Q: The target is an anti-sigma factor antagonist from Tissierellia: MFNIDFQENGELVVSLSGDLDINTVKQFQDEVLKNYSQVDKDFVFDLKDLDYIDSTGLGAIITVYKEVNDKGYKLRVINAKKNVRKLFFITELDSLFEIGE

The starting nanobody, numbered sequentially along its chain, is: QVQLVETGGGLVQPGGSLKLSCAASGSDFSSLVVGWYRQAPGKQRELVATMSPSGLIYSEDSVKGRFTISRDNAKNTVYLQMNSLKPEDTAVYYCNALSVGPGGPTYWGQGTQVTVSS

Structure prediction before any mutation:
């Protein structure tokens, strides 16, 4: 199961819940494109409710990061659960964007 | 731009061993995050082990002490040594690479079947 919600408050806050993996990454890509087709502000992934991510999910986040960074904006990740947060550091994605609490 | 080909799967009895290999071709292998996933019938594909370019290793608790990921950058190859195999290790094992470079960020092999059965 995968859900995604968008909220704007000076930044685009994208809340992910459930599993972001090979089976759900298409839904993620389509929803982000529909809701953020023109990058015009900083981007935050709120992963408080994300239970699982695999390398396809991480790849999808990298794709978004590249687009945001290319337009001169910042991307950061917040509230990742311990198991998910660890994958960002193991894959060294913390060298590309901020991994917060 | 990265192509991955797994070998080494097969049928093995409980308690046995297998070593999986994944040959990579394409761009800069040494900069890839490499790993192994597995998918049992009717189950979600799950991470087994991963290794960063700097050599940081993660392994799932269910395989710690039994499975060892390694890489040989000179041969563009990642390995998974599987010891003390159990029936619950039966799955298709996939080689995986994550890249921040040009092209797609995520690459998968076609998988190799590992069956642990008496």
């Amino acid at each position: 199961m995968f859900n995604i919600d968008f909220q704007e408050n000076g930044e685009l806050v994208v809340s992910l819940s459930g599993d972001l993996d090979i089976n759900t990454v298409k839904q993620f890509q389509d929803e982000v494109l529909k809701n953020y087709s023109q990058v015009d502000k900083d981007f935050v992934f709120d992963l408080k409710d994300l239970d699982y991510i695999d390398s396809t999910g991480l790849g999808a986040i990298i794709t978004v990061y590249k687009e945001v960074n290319d337009k001169g904006y910042k991307l950061r990740v917040i509230n990742a659960k311990k198991n998910v947060r660890k994958l960002f550091f193991i894959t060294e994605l913390d060298s590309l964007f901020e991994i917060g609490e | 731009q990265v192509q991955l080909v797994e070998t080494g799967g097969g049928l093995v009895q409980p308690g046995g061993s297998l070593k999986l290999s994944c040959a990579a071709s394409g761009s800069d292998f040494s900069s890839l995050v490499v790993g192994w996933y597995r998918q049992a019938p009717g189950k979600q594909r799950e991470l087994v082990a991963t290794m960063s370019p700097s050599g940081l290793i993660y392994s799932e608790d269910s395989v710690k002490g039994r499975f060892t990921i390694s890489r040989d950058n000179a041969k563009n190859t990642v390995y998974l040594q599987m010891n003390s195999l159990k029936p619950e290790d039966t799955a298709v094992y996939y080689c995986n690479a994550l890249s921040v470079g040009p092209g797609g960020p995520t690459y998968w092999g076609q998988g190799t079947q590992v069956t642990v059965s008496s």

A: Every structure and outcome here is a computed prediction, with no laboratory measurement behind it.

Q: Do the nanobody replacements P105A and T106V send predicted binding up, down or nowhere?

A: Down. In the parent's CDR3, Pro105 rests against target Gly59, while Thr106 touches target Ser55 and Thr56 and hydrogen-bonds to the Ser55 backbone. Valine cannot make that bond, which may matter, but the mutant's placement is too uncertain to tell.

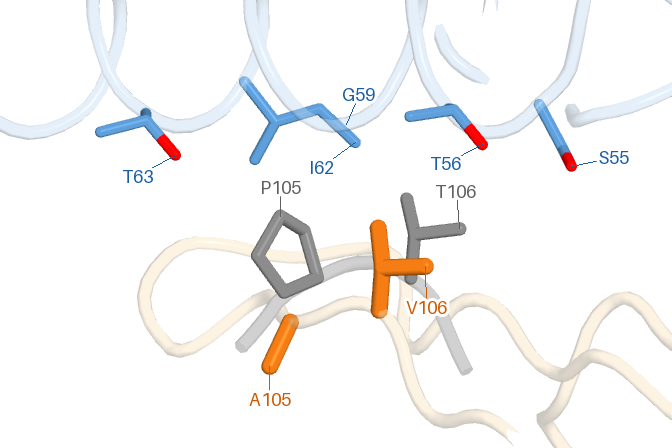
T106V and P105A near target Ser55, Thr56 and Gly59, with old side chains gray, new ones orange and target residues blue. The close-ups each come from a single predicted structure, whose polar contacts are dashed; some don't hold up in repeat predictions, and the text doesn't count them.

Q: In what direction, if any, would G101Q with P105G move modelled binding?

A: Downward. The backbone of CDR3 Gly101 originally hydrogen-bonds to target Lys66. Replacing a glycine and a proline could reshape the loop, though no reliable complex emerges to show it.

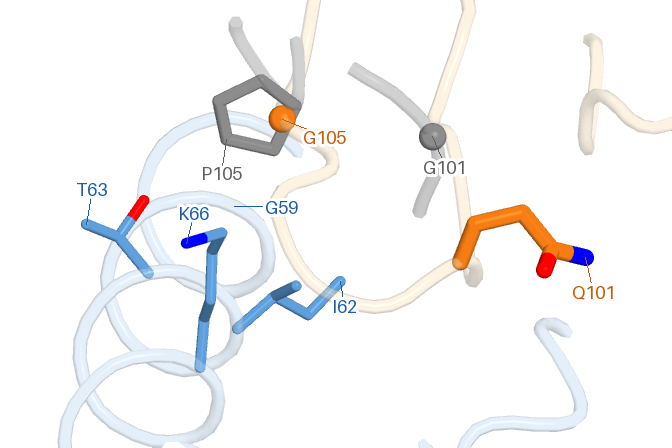
P105G and G101Q near target Gly59, Ile62, Thr63 and Lys66.

Q: Are G101R and T106V predicted to disrupt association?

A: Yes, they are. Arginine would bring positive charge near target Lys66, and valine again removes the hydroxyl facing target Ser55. Either could hurt, but the mutant's contacts are unresolved.

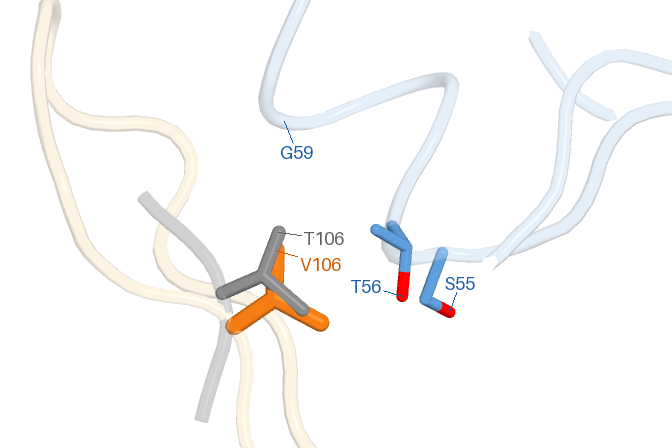
T106V beside target Ser55, Thr56 and Gly59.

Q: With S99A and T106V, is expected binding increased, decreased or unchanged?

A: Decreased. CDR3 Ser99 only grazes target Ile62, and alanine makes no lasting contact. Val106 still touches target Ser55 and Thr56 but lacks the hydrogen bond, while nanobody Thr50 gains contact with target Ile90. Every Val106 mutant so far loses, suggesting the hydroxyl helps this parent, though T106V never appears alone.

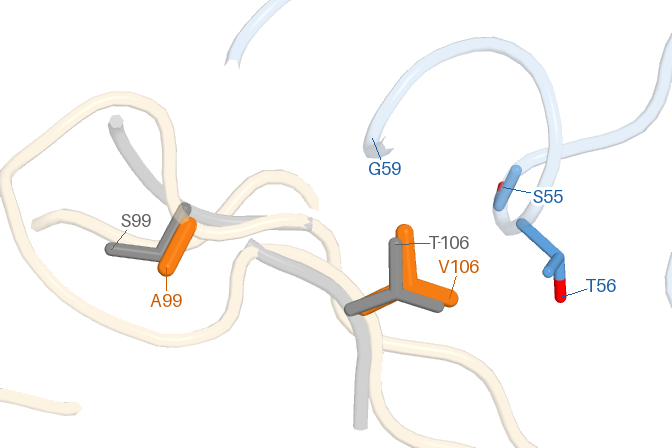
T106V and S99A with target Ser55, Thr56 and Gly59.

Q: Will V33Y, L56K, Y58Q and G101Y let the nanobody engage more strongly in the model?

A: No, far less strongly. In the parent, CDR1 Val33 meets target Thr91, CDR2 Leu56 brushes target Phe89 and Glu92, and CDR2 Tyr58 lies against target Lys86 and Ile90. Losing that ring or adding bulk at 33 and 101 might be responsible, but the mutant has no dependable pose.

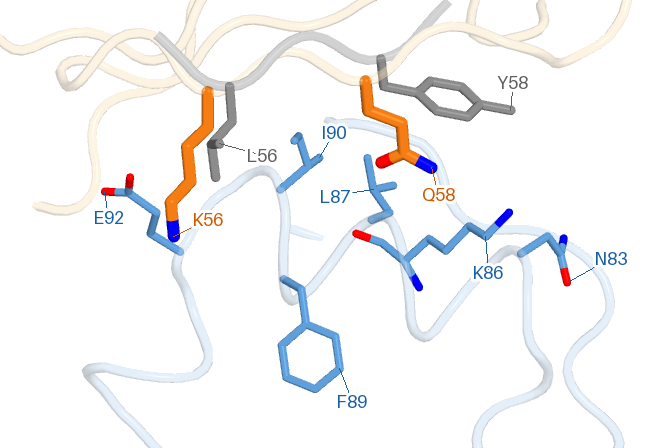
Y58Q and L56K near target Lys86, Phe89, Ile90 and Glu92.

Q: Do L56K and P105S make it a weaker binder, as predicted?

A: No, a stronger one, and this mutant becomes the parent. Lys56 hydrogen-bonds to the target's Phe89 backbone and lies against its Glu92, whose negative charge suits lysine. Ser105 keeps the contact with target Gly59, adds Ile62, and hydrogen-bonds to Thr63 and Lys66.

Elsewhere in CDR3, the Ser99 and Gly103 backbones gain bonds to target Lys66, Val100 loses its own, and Thr106 keeps only its bond to target Ser55. Both replacements add polar contacts, so they may share the credit.

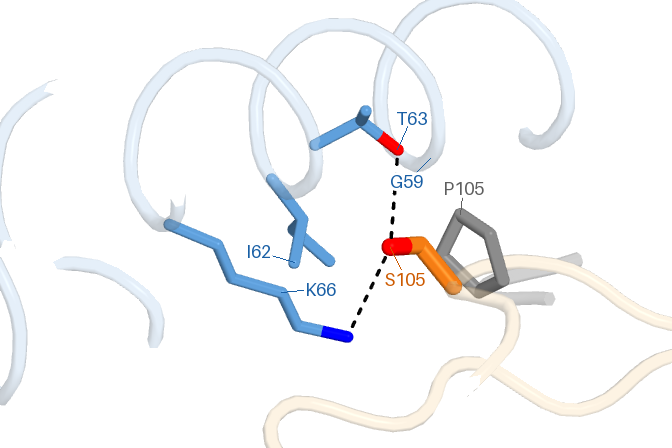
P105S beside target Gly59, Ile62, Thr63 and Lys66.

Q: Up, down or flat: how do S52Q and Y58A affect predicted binding?

A: Sharply down. CDR2 Ser52 hydrogen-bonds to target Glu92, and Tyr58 covers target Ile90. Glutamine may be too long and alanine too small for those places, although the model cannot position the mutant convincingly.

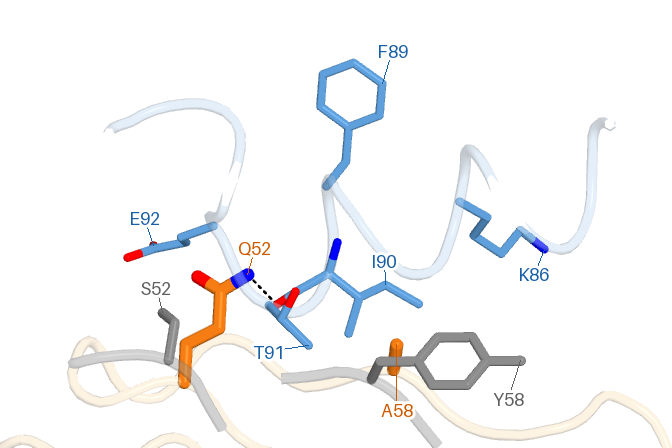
S52Q and Y58A near target Lys86, Ile90, Thr91 and Glu92.

Q: Which way, if any, would G101T and S105P shift computed binding?

A: Downward. Restoring proline removes the steady contacts at 105, and Thr101 merely skims target Ile62. Nanobody residues 99, 101 and 103 all lose their backbone bonds to target Lys66. Val100 trades target Leu96 for Leu93, while Pro102 meets target Lys66 and Thr106 meets target Ser55. These new contacts apparently do not repay the lost hydrogen bonds.

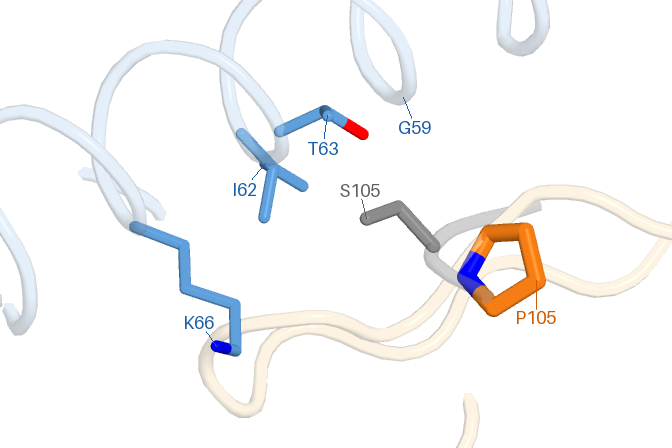
S105P beside target Gly59, Ile62, Thr63 and Lys66.

Q: Do S52N and T106I disrupt the modelled association?

A: Yes, severely. They replace the small hydroxyl side chains that bond to target Glu92 and the target's Ser55 backbone. Asparagine changes the bonding geometry and isoleucine offers no polar group, but without a trustworthy complex these remain guesses.

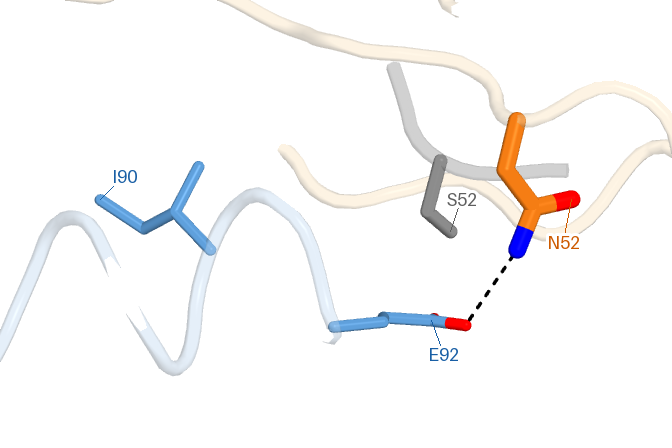
S52N beside target Ile90 and Glu92.

Q: How would you classify predicted binding with V33H, Y58Q, L98V and T106N?

A: Greatly decreased. CDR3 Leu98 sits against target Leu58, Ile62 and Thr91, a largely nonpolar patch that the shorter valine may not fill. The other replacements alter contacts with target Thr91, Ile90 and Ser55, and no clear binding mode remains to separate their effects.

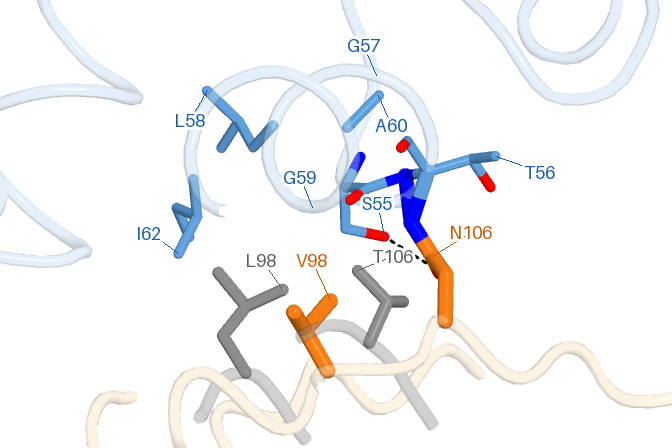
T106N and L98V near target Ser55, Thr56, Leu58 and Ile62.

Q: Are S54L, L98I, G101Y and G104N expected to strengthen engagement?

A: No, they are expected to weaken it greatly. Leucine cannot reproduce the hydrogen bond from CDR2 Ser54 to target Glu92, and isoleucine branches closer to the backbone than Leu98. Both glycines lie near target Lys66 and may let CDR3 bend. The mutant's own contacts are uncertain.

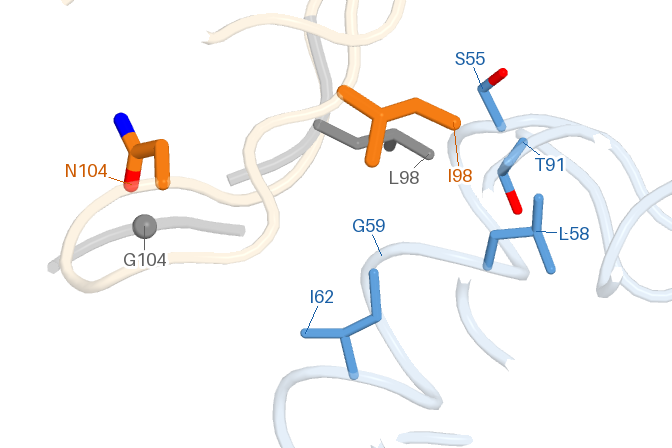
L98I and G104N with target Leu58, Gly59, Ile62 and Thr91.

Q: Do Y58I, L98V, S99P and G104T give a weaker predicted binder?

A: Yes, much weaker, with no credible docking. Side chains shrink against target Ile90 and Ile62, while proline and threonine restrict a loop whose Ser99 backbone bonds to target Lys66. Any of these could contribute.

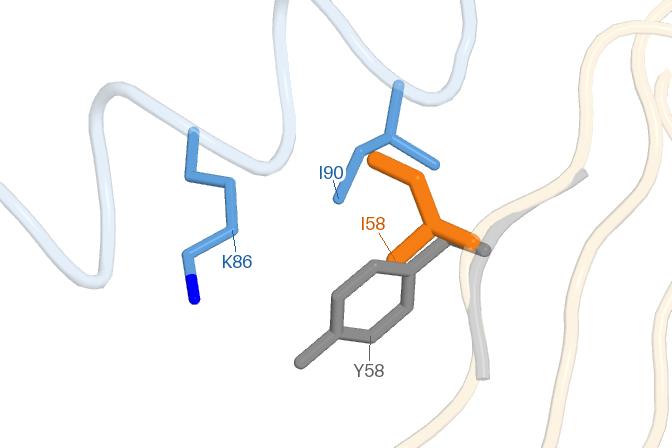
Y58I, laid onto the parent's pose, beside target Lys86 and Ile90.

Q: Is modelled binding up, down or flat with L98R and S105G?

A: Far down. Arginine would put a charge into the patch around target Leu58 and Ile62, and glycine removes the hydroxyl near target Thr63 and Lys66. Both are plausible costs, though the mutant's pose is unresolved.

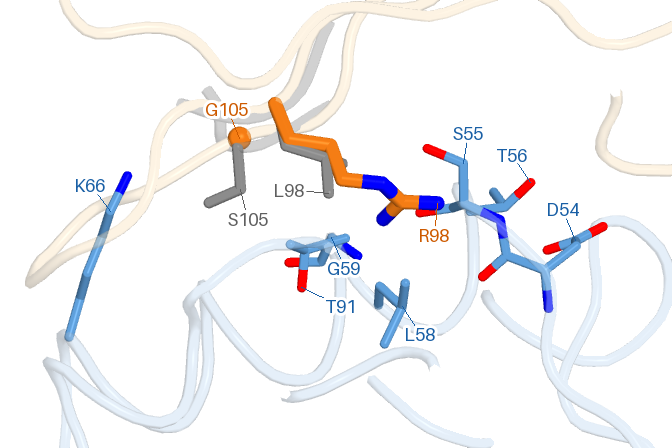
L98R and S105G, laid onto the parent's pose, near target Leu58, Gly59, Lys66 and Thr91.

Q: Where would T50Y, Y58M, L98W and G103Y move expected binding?

A: Steeply downward. CDR2 Thr50 and Tyr58 flank target Ile90, and the Gly103 backbone bonds to target Lys66. Large rings at 50, 98 and 103 may crowd the interface, but no firm structure confirms this.

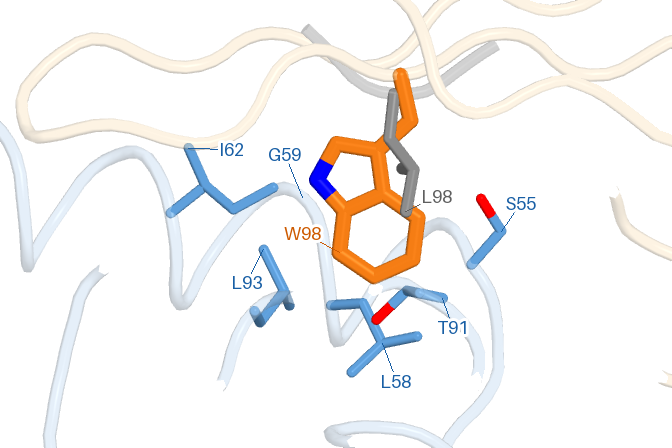
L98W, laid onto the parent's pose, near target Leu58, Ile62, Thr91 and Leu93.

Q: Do S52A and P102L disrupt association in the prediction?

A: No, they promote it, and this mutant is the new parent. Ala52 still touches target Glu92 without serine's hydrogen bond, so that bond seems dispensable. CDR3 residue 102 has no lasting contact as proline or leucine, yet the loop rearranges. The backbones of 99, 101 and 103 release target Lys66, Gly103 bonds to target Thr63, Val100 reaches target Leu93, and Thr106 regains target Thr56. Removing proline may let the loop settle better, but neither replacement is isolated.

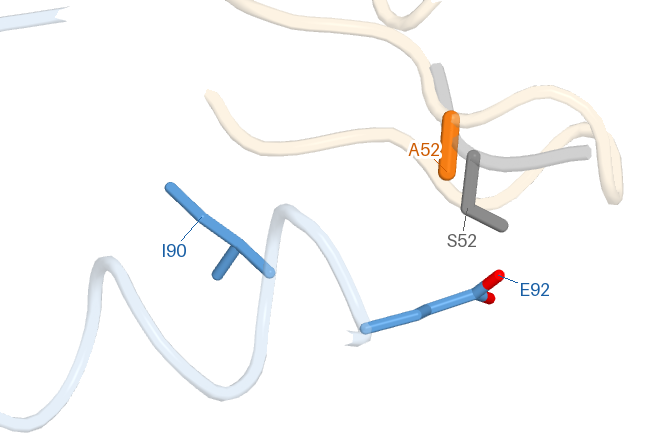
S52A beside target Ile90 and Glu92.

Q: Is computed binding increased, decreased or unchanged by A52V, Y58W, G101S and S105P?

A: Increased, so these are carried forward. Val52 touches target Thr91 as well as Glu92. Trp58 keeps an aromatic face against target Lys86 and Ile90, although this parent's Tyr58 hydrogen bond and Glu60 salt bridge to target Lys86 disappear. Gly103 gains a backbone-to-backbone bond with target Thr63.

Residues 101 and 105 have no steady contacts before or after. Ser105 has already lost its bonds, which may explain why proline is now tolerated. Fuller nonpolar contact from CDR2 is a plausible source of the gain.

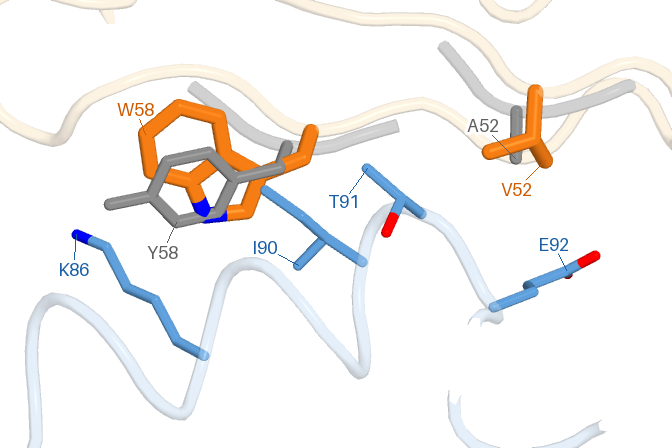
Y58W and A52V near target Lys86, Ile90, Thr91 and Glu92.

Q: Will V33S and S54R make the predicted engagement stronger?

A: No, far weaker. Val33 only grazes target Thr91 in this parent, and Ser33 adds a hydrogen bond to the target's Ile90 backbone. Arg54, like the serine before it, hardly reaches target Glu92 and forms no salt bridge. Nanobody Thr50 loses contact with target Ile90, but these changes do not readily explain so large a drop.

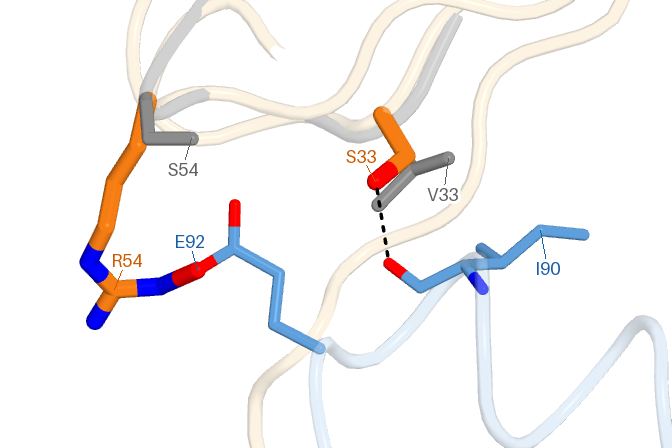
V33S and S54R near target Ile90 and Glu92, with the parent laid onto the mutant's pose.

Q: Which design comes out best overall?

A: The last parent, which differs from the start by S52V, L56K, Y58W, G101S and P102L. It is predicted to bind far better, with a confidently modelled interface. Its sequence is: QVQLVETGGGLVQPGGSLKLSCAASGSDFSSLVVGWYRQAPGKQRELVATMVPSGKIWSEDSVKGRFTISRDNAKNTVYLQMNSLKPEDTAVYYCNALSVSLGGPTYWGQGTQVTVSS

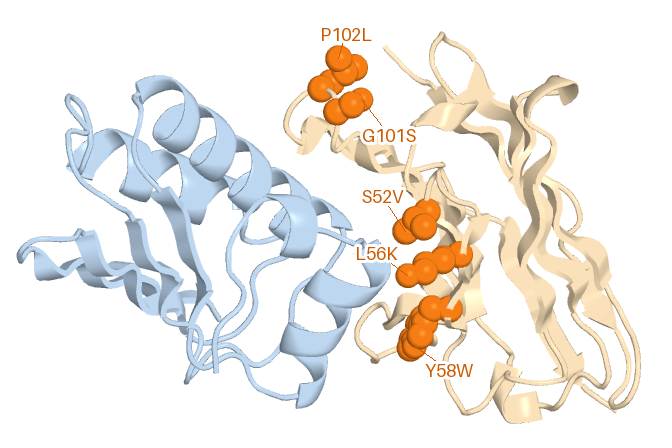
The final complex, with the target pale blue, the nanobody pale orange and side chains that differ from the start as orange spheres.

Q: What does this target want from a binder?

A: In CDR2, the predictions favor an aromatic at 58 against target Lys86 and Ile90, with Thr50 alongside. They also favor a compact residue such as valine at 52, and lysine at 56, which ends in a salt bridge with target Glu92.

In CDR3, they favor Leu98 against target Ile62, Val100 against target Leu93 and Leu96, and Gly103 offering its backbone to target Thr63. Asn96 and Thr106 suit the polar spot at target Ser55 and Thr56. The framework contributes too: Tyr37 and Trp108 meet target Ser55, Gln44 bonds to target Asp19, and the Arg45 backbone bonds to target Tyr52.

The predictions disfavor replacing Leu98 or Thr106, losing the ring at 58, and putting amides at 52 or large residues at 33, 54 or 101. Those replacements all come in combinations, so each warning is tentative. Extra hydrogen bonds alone are no guarantee, since some predicted gains come while giving them up.